Editing a nanobody against a phage head-tail joining protein

The surface this nanobody covers is a patch of beta strands and neighbouring loops on a phage head-tail joining protein from Bacillota. Nonpolar side chains lie there among polar and charged ones.

Target sequence: MIADYLNQTATWKRTVGLNEYGEPITTSQTIKVRWEGKRRLVRDRQGQEVVSEARFFCLEEVQPGDIVEYGGREWPIIAVTEIPDLDGNIIYREVAC

Starting nanobody sequence: QVQLQESGGGLVQPGSSLRLSCAASGFTFSNYTMHWVRQAPGKGPEWVSSINGYYGGTNYATSVKGRFSISRDNPSKTLYLQMNSLRPEDSAVYYCAAIKYYYESGKLGYKVYRGQGTQVTVSS

The predicted pose of the binder on its target:
């Protein structure tokens, strides 16, 4: 099952607003991931090719523009590919960062 | 280069509605959470609302929840704010904003992009 492969811990940081100085405010939650530190060429939702330095798999609804912290480093999320089942339900996400 | 242009502001009476627009260019609009921020005279910026590009999830400041509705149209690269039941305390310059994260000198940095703003004045 995919959940058995998501055995590493990362922190998902979402920008939820801007403070009175115009700086990002984030919230954090711990998520389970499968992390792969491999540079690759990926396509975003607009079909444009971008360079990614790592990817991970997760169940959560992470988005481009969010940040994931893993291995002592913060990684901007570049692209998310949603993987559906046969009924169209999203079962996991492949995330480039 | 990132460009954001707000429009749709005006002078209205309390209880009225307005719809603000923000035209975006110079970046992949659908990849970014977009924000509305407002600034009244003599006050610091106040975040109003955000909408995620991927899932369309929305968030609102407590002061506007239930009255304002944020939306976006990714094909036209346009962000909207529907403001209902306007109050005098909603008077401000309204800006749309995007935040881009990047590495610079080994650190994760960010840059906030916003337009010139559109004035909303609510007075009796």
């Amino acid at each position: 099952m995919i959940a058995d492969y998501l055995n590493q811990t990362a922190t998902w940081k979402r920008t939820v607003g801007l403070n009175e100085y115009g700086e990002p405010i984030t919230t954090s939650q711990t998520i389970k991931v499968r992390w792969e530190g491999k540079r690759r060429l990926v396509r975003d939702r607009q079909g444009q090719e971008v360079v990614s330095e790592a990817r991970f798999f997760c169940l959560e609804e992470v988005q481009p523009g969010d940040i994931v912290e893993y291995g002592g480093r913060e990684w901007p999320i570049i692209a998310v590919t949603e993987i559906p089942d046969l009924d169209g339900n999203i079962i996991y996400r492949e995330v480039a960062c | 280069q990132v460009q954001l242009q707000e429009s749709g502001g005006g002078l209205v009476q309390p209880g009225s509605s307005l719809r603000l627009s923000c035209a975006a260019s110079g970046f992949t609009f659908s990849n970014y959470t977009m924000h509305w921020v407002r600034q009244a005279p003599g006050k610091g910026p106040e975040w109003v609302s955000s909408i995620n590009g991927y899932y369309g999830g929305t968030n609102y400041a407590t002061s506007v929840k239930g009255r304002f509705s944020i939306s976006r149209d990714n094909p036209s690269k346009t962000l909207y704010l529907q403001m209902n039941s306007l109050r005098p305390e909603d008077s401000a310059v309204y800006y749309c904003a995007a935040i881009k994260y990047y590495y610079e000198s080994g650190k994760l940095g960010y840059k906030v992009y916003r337009g010139q703003g559109t004035q909303v004045t609510v007075s009796s």

Nothing here is measured in a lab: structures are computed, and each effect is judged from the modelled interface. Numbering runs sequentially along each chain and follows no antibody scheme. Each round edits the best nanobody so far, called the template, in its binding loops CDR1, CDR2 and CDR3.

Q: In round 1, what do Tyr54Ile in CDR2 and Tyr110Met in CDR3 do? Tyr54 lies against the target's Arg45, Gln63 and Pro64 and hydrogen bonds to its Val80 backbone, while Tyr110 covers target Glu23 and Pro24.

A: Computed binding goes down, and the template stays. The variant cannot be placed reliably on the target. Losing broad aromatic surfaces may be the cost, though neither edit can be singled out.

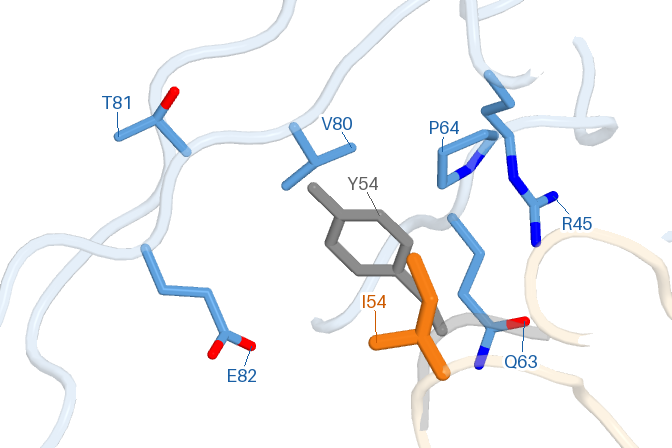
Tyr54Ile near target Arg45, Gln63 and Pro64, with the old side chain gray, the new one orange and target residues blue. The close-ups each come from a single predicted structure, whose polar contacts are dashed; the text counts only contacts that most of the models share.

Q: How does round 2 fare with Asn59Asp in CDR2 and Tyr101Leu in CDR3? Asn59 grazes target Arg14, and Tyr101 hydrogen bonds to target Thr15 while resting on Ile67 and Pro76.

A: The pair is a predicted loss and is dropped. Its position on the target is uncertain, but leucine has no hydroxyl for the Thr15 bond, which may contribute.

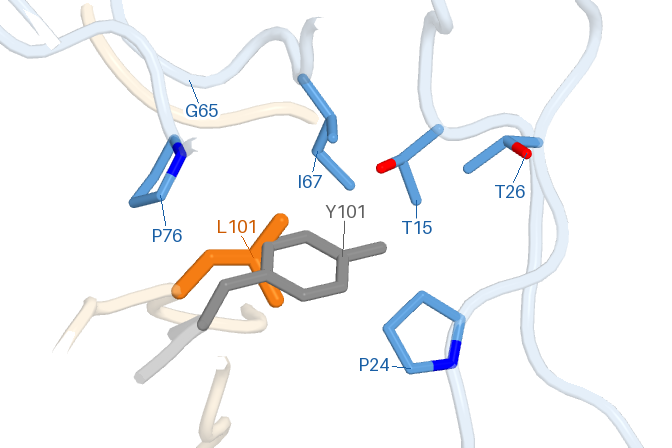
Tyr101Leu beside target Thr15, Ile67 and Pro76.

Q: What if round 3 combines Tyr101Thr with Tyr55Val in CDR2? Tyr55 contacts the target's Glu61, Gln63 and Glu82 and hydrogen bonds to Glu82 and Arg93; Tyr101 sits as before.

A: This is predicted to diminish binding, so the template is unchanged. No dependable complex emerges. Both short, branched replacements probably fall short of partners that the tyrosines reach.

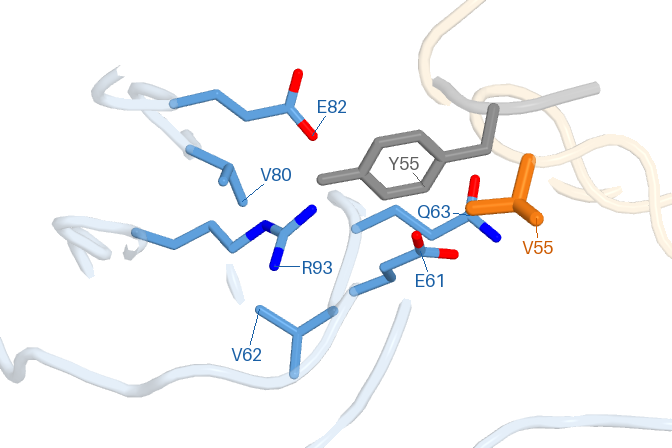
Tyr55Val with target Glu61, Gln63, Glu82 and Arg93.

Q: Round 4 makes Ser50Arg and Asn59Pro in CDR2, where the old residues just brush target Val16 and Arg14, respectively. What follows?

A: The edits are predicted to be deleterious and are discarded. With no trustworthy placement, the cause is a guess: arginine may be too bulky, or proline may distort the backbone.

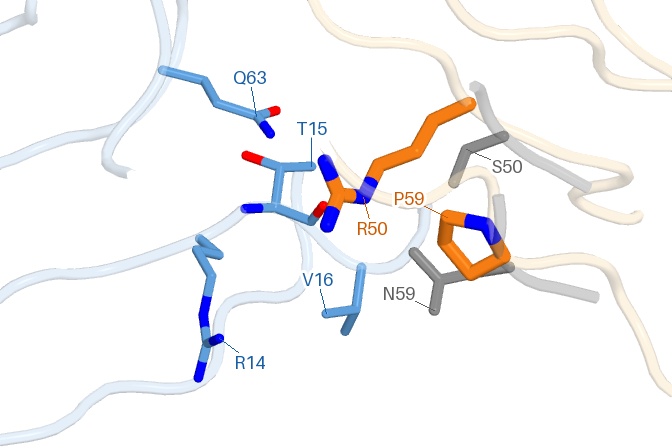
Ser50Arg and Asn59Pro near target Arg14, Thr15 and Val16.

Q: What comes of Ile99Thr in round 5? This CDR3 isoleucine sits against the target's Thr15, Leu18 and Pro24.

A: It brings a large predicted gain and becomes the template. Thr99 keeps only Pro24, while the binder's Thr33 now meets target Thr15 and its His35 meets target Gly17 and Leu18. Binder Pro45, Trp47 and Asn52 give up packing against target Glu20, Val16 and Gln63, respectively. The smaller side chain may let CDR1 settle closer to the target strand.

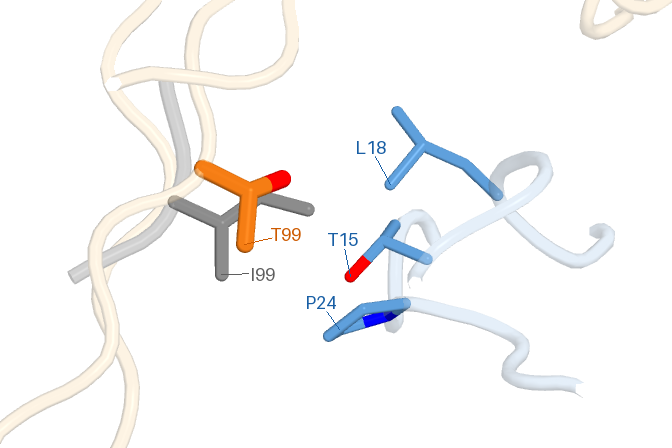
Ile99Thr among target Thr15, Leu18 and Pro24.

Q: In round 6, what is the effect of Lys100Arg, at a CDR3 position with no steady target contact?

A: Computed binding falls sharply, and the template keeps lysine. Arginine carries the same charge and finds no lasting partner either, so the contacts do not explain the result.

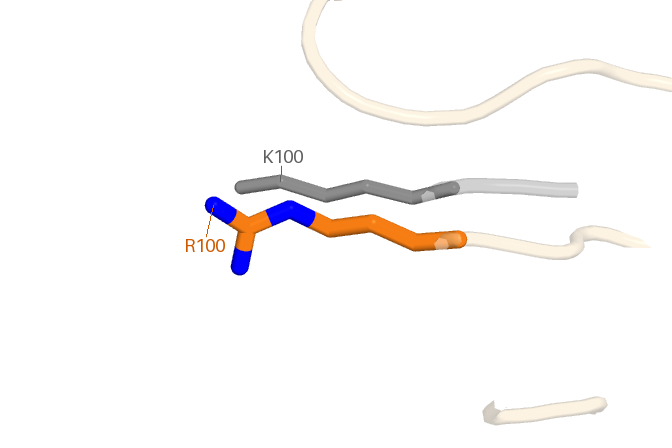
Lys100Arg, with no target residue near enough to draw.

Q: Round 7 tries Leu108Pro in CDR3, where leucine nestles against target Ile67, Glu74, Trp75 and Pro76. What happens?

A: The predicted loss is large, so leucine stays. The variant has no reliable pose. Proline probably sacrifices nonpolar packing and may also bend the loop unfavorably.

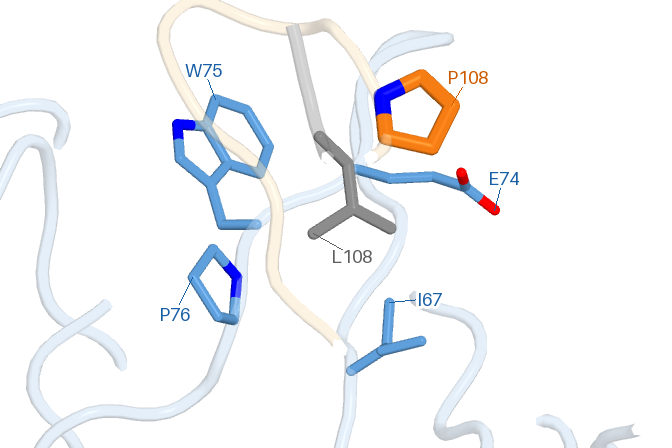
Leu108Pro, overlaid on the template's pose, with target Ile67, Glu74, Trp75 and Pro76.

Q: What about Thr33Val in CDR1 with Tyr54Asp, in round 8? Thr33 touches target Thr15. Tyr54 now lies on target Gln63 and Pro64, hydrogen bonding to Arg45 and, through its own backbone, to Gln63.

A: The pair is predicted to be neutral and is not kept. Val33 still touches Thr15, and binder Val112 gains target Pro24. Asp54 retains the backbone bond and forms a salt bridge with Arg45, which may offset the lost ring packing.

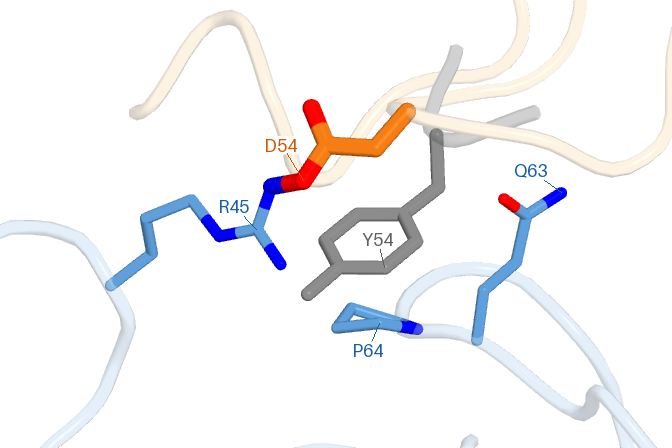
Tyr54Asp beside target Arg45, Gln63 and Pro64.

Q: How do Asn59Gly and Tyr101Phe fare in round 9? In this template Asn59 leans on target Val16, while Tyr101 hydrogen bonds to target Thr15 and contacts Pro24 and Ile67.

A: They are predicted to diminish binding greatly and are set aside. The modelled complex is too uncertain to read. The missing hydroxyl, a backbone loosened by glycine, or both could be responsible.

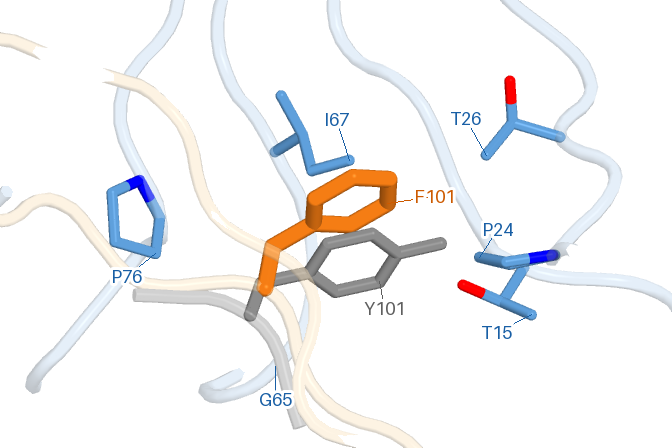
Tyr101Phe, overlaid on the template's pose, near target Thr15, Pro24 and Ile67.

Q: Round 10 pairs Asn31Thr in CDR1 with Ser50Phe. Asn31 skims target Gln46, Pro64 and Gly65, and Ser50 skims target Val16 and Gly17. What is the result?

A: Computed binding drops steeply, leaving the template as it is. No clear pose is found. As with arginine earlier, position 50 may lack room for a big side chain, although neither is tested alone.

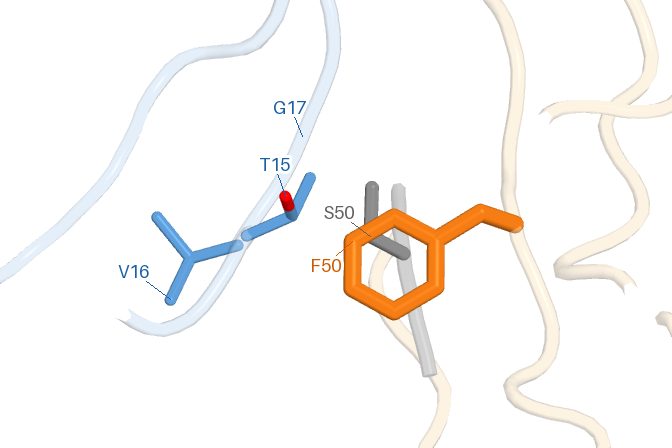
Ser50Phe facing target Thr15, Val16 and Gly17.

Q: What does His35Phe do in round 11? This CDR1 histidine rests on target Gly17 and Leu18.

A: It is predicted to be strongly deleterious, and histidine remains. Phe35 keeps those contacts and adds target Thr15, and binder Ser50 hydrogen bonds to the target's Val16 backbone. However, binder Thr33 loses Thr15, and binder Asn52 loses both target Arg14 and its bond to the Thr15 backbone. The larger ring seems to displace its neighbours.

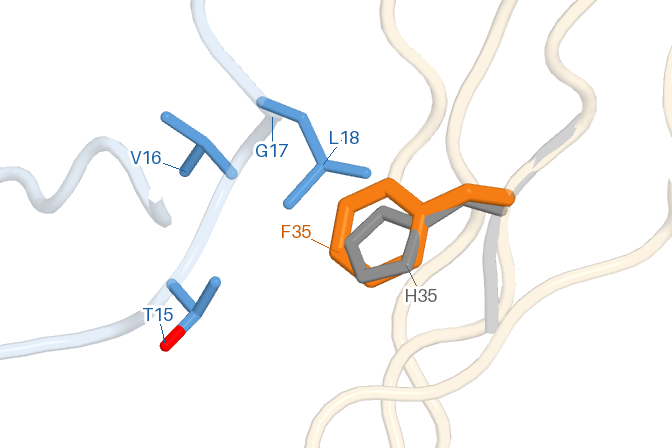
His35Phe against target Thr15, Gly17 and Leu18.

Q: In round 12, what follows from Tyr101Ser and Leu108Phe? Both old residues touch target Ile67, with Tyr101 also reaching Thr15 and Pro24, and Leu108 spanning Glu74 to Pro76.

A: A large predicted loss follows, and neither edit is retained. The nanobody has no convincing placement. Serine may leave a gap, and phenylalanine may fit the leucine's site poorly.

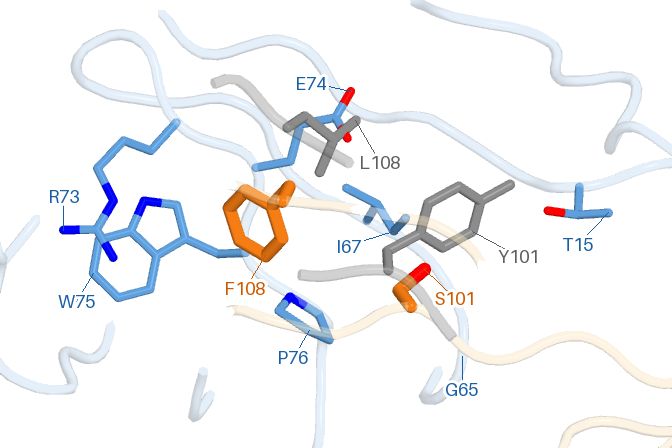
Leu108Phe and Tyr101Ser with target Thr15, Ile67, Glu74 and Pro76.

Q: Round 13 joins Thr33Val to Tyr103Arg in CDR3. Thr33 touches target Thr15, while Tyr103 lies on target Glu53, Trp75 and Pro76 and hydrogen bonds to Arg73. How does it go?

A: Computed binding goes up, and both edits enter the template. Val33 and Arg103 keep the old packing partners. Arg103 also forms a salt bridge with target Glu53 and a hydrogen bond to the Glu74 backbone, despite the like charge of Arg73 nearby. Binder His35, Tyr54 and Leu108 lose packing with target Gly17, Gln63 and Trp75, respectively. The salt bridge is a plausible cause, but neither edit is isolated.

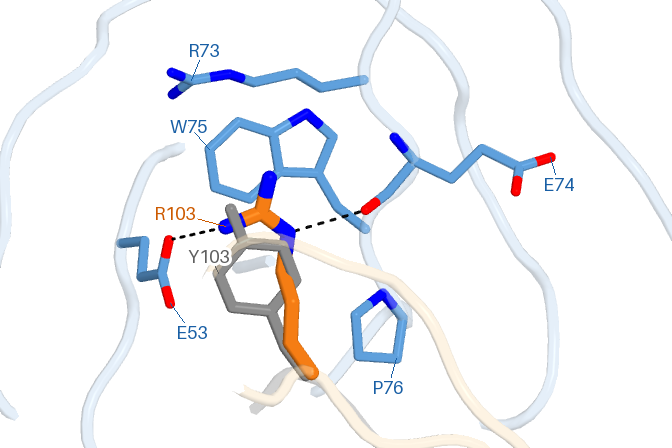
Tyr103Arg among target Glu53, Arg73, Glu74 and Pro76.

Q: What happens in round 14 with Thr28Glu, at a CDR1 position touching target Gln46?

A: Computed binding holds about level, so threonine stays. Glu28 touches the same glutamine, and its charge apparently finds no useful partner.

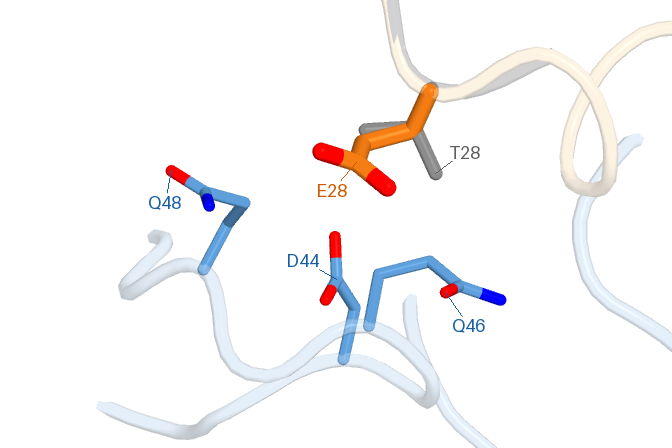
Thr28Glu near target Asp44, Gln46 and Gln48.

Q: Round 15 makes Arg103Lys, replacing the residue paired with target Glu53 and bonded to the Glu74 backbone. What is the effect?

A: The swap is predicted to be neutral, and the template keeps arginine. Lysine preserves both interactions, loses target Pro76 and no longer sits close to Arg73. Either long, positive side chain appears to serve.

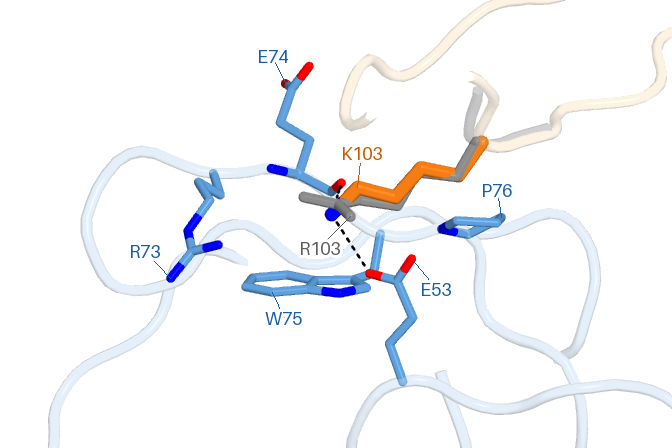
Arg103Lys with target Glu53, Arg73 and Glu74.

Q: What do His35Met and Arg103Thr do in round 16? His35 now touches target Leu18, and Arg103 engages target Glu53, Glu74, Trp75 and Pro76.

A: Together they give a predicted loss and are not adopted. Met35 contacts target Gly17 and Leu18, binder Ser50 bonds to the target's Val16 backbone, and binder Tyr54 regains packing with target Gln63. Thr103 only grazes target Arg73 and Pro76. Losing the salt bridge and packing there probably hurts, though methionine may share the blame.

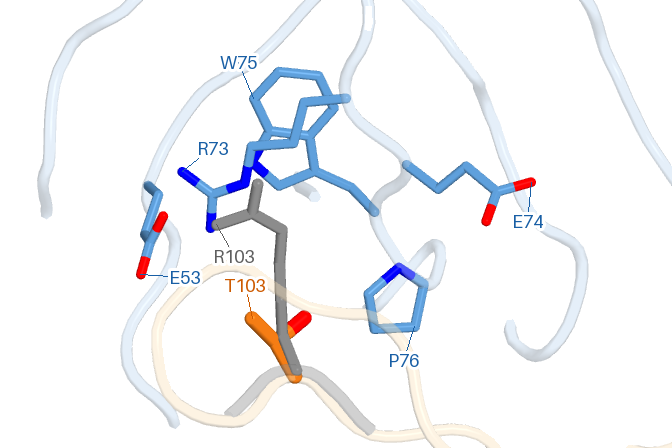
Arg103Thr near target Glu53, Arg73 and Pro76.

Q: Round 17 combines Gly57Tyr in CDR2 with Lys100Arg. Neither old residue has a steady hold on the target. What results?

A: The pair is predicted to boost binding and becomes the template. Tyr57 lies against target Arg14 and Glu61 and hydrogen bonds to the latter, while Arg100 brushes target Gly65. Binder Val33 gains Gly65, binder His35 regains target Gly17, and binder Asn52 bonds to Arg14. Binder Thr28 and Arg103 lose target Gln46 and Trp75, respectively, and binder Tyr101 loses its bond to target Thr15. Since Lys100Arg alone is a large predicted loss on an earlier template, the tyrosine's added surface is the likelier cause, though it is never tested alone.

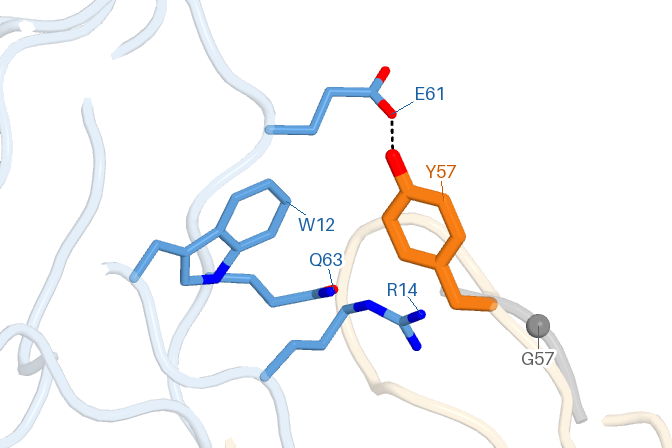
Gly57Tyr beside target Trp12, Arg14, Glu61 and Gln63.

The best design overall comes from round 17 and carries Thr33Val, Gly57Tyr, Ile99Thr, Lys100Arg and Tyr103Arg. It shows a large predicted gain over the start, with a confidently modelled interface.

Final sequence: QVQLQESGGGLVQPGSSLRLSCAASGFTFSNYVMHWVRQAPGKGPEWVSSINGYYGYTNYATSVKGRFSISRDNPSKTLYLQMNSLRPEDSAVYYCAATRYYRESGKLGYKVYRGQGTQVTVSS

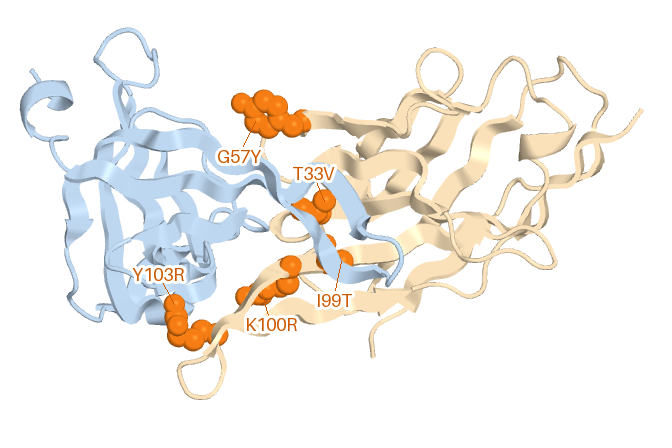
The whole final complex, with the target pale blue, the binder pale orange and side chains that differ from the start as orange spheres.

For this target, the predictions favor an interface carried mainly by CDR2 and CDR3. In CDR2, that means tyrosines at 55 and 57, offering rings and hydrogen bonds around target Arg14, Glu61 and Glu82, with binder Asn52 and Tyr54 meeting target Gln63. In CDR3, they favor a small threonine at 99 and tyrosines at 101 and 110 around target Pro24, leucine at 108 on target Ile67 and Pro76, and arginine or lysine at 103 opposite target Glu53. Binder position 28 tolerates glutamate, and 54 accepts aspartate alongside Val33.

The predictions argue against phenylalanine at binder position 35, proline at 108 and Lys100Arg on its own. Less certainly, because the evidence comes from paired edits, they also disfavor bulk at 50, a short neutral side chain at 103, and replacing the binder's Tyr55, Asn59, Tyr101 or Tyr110.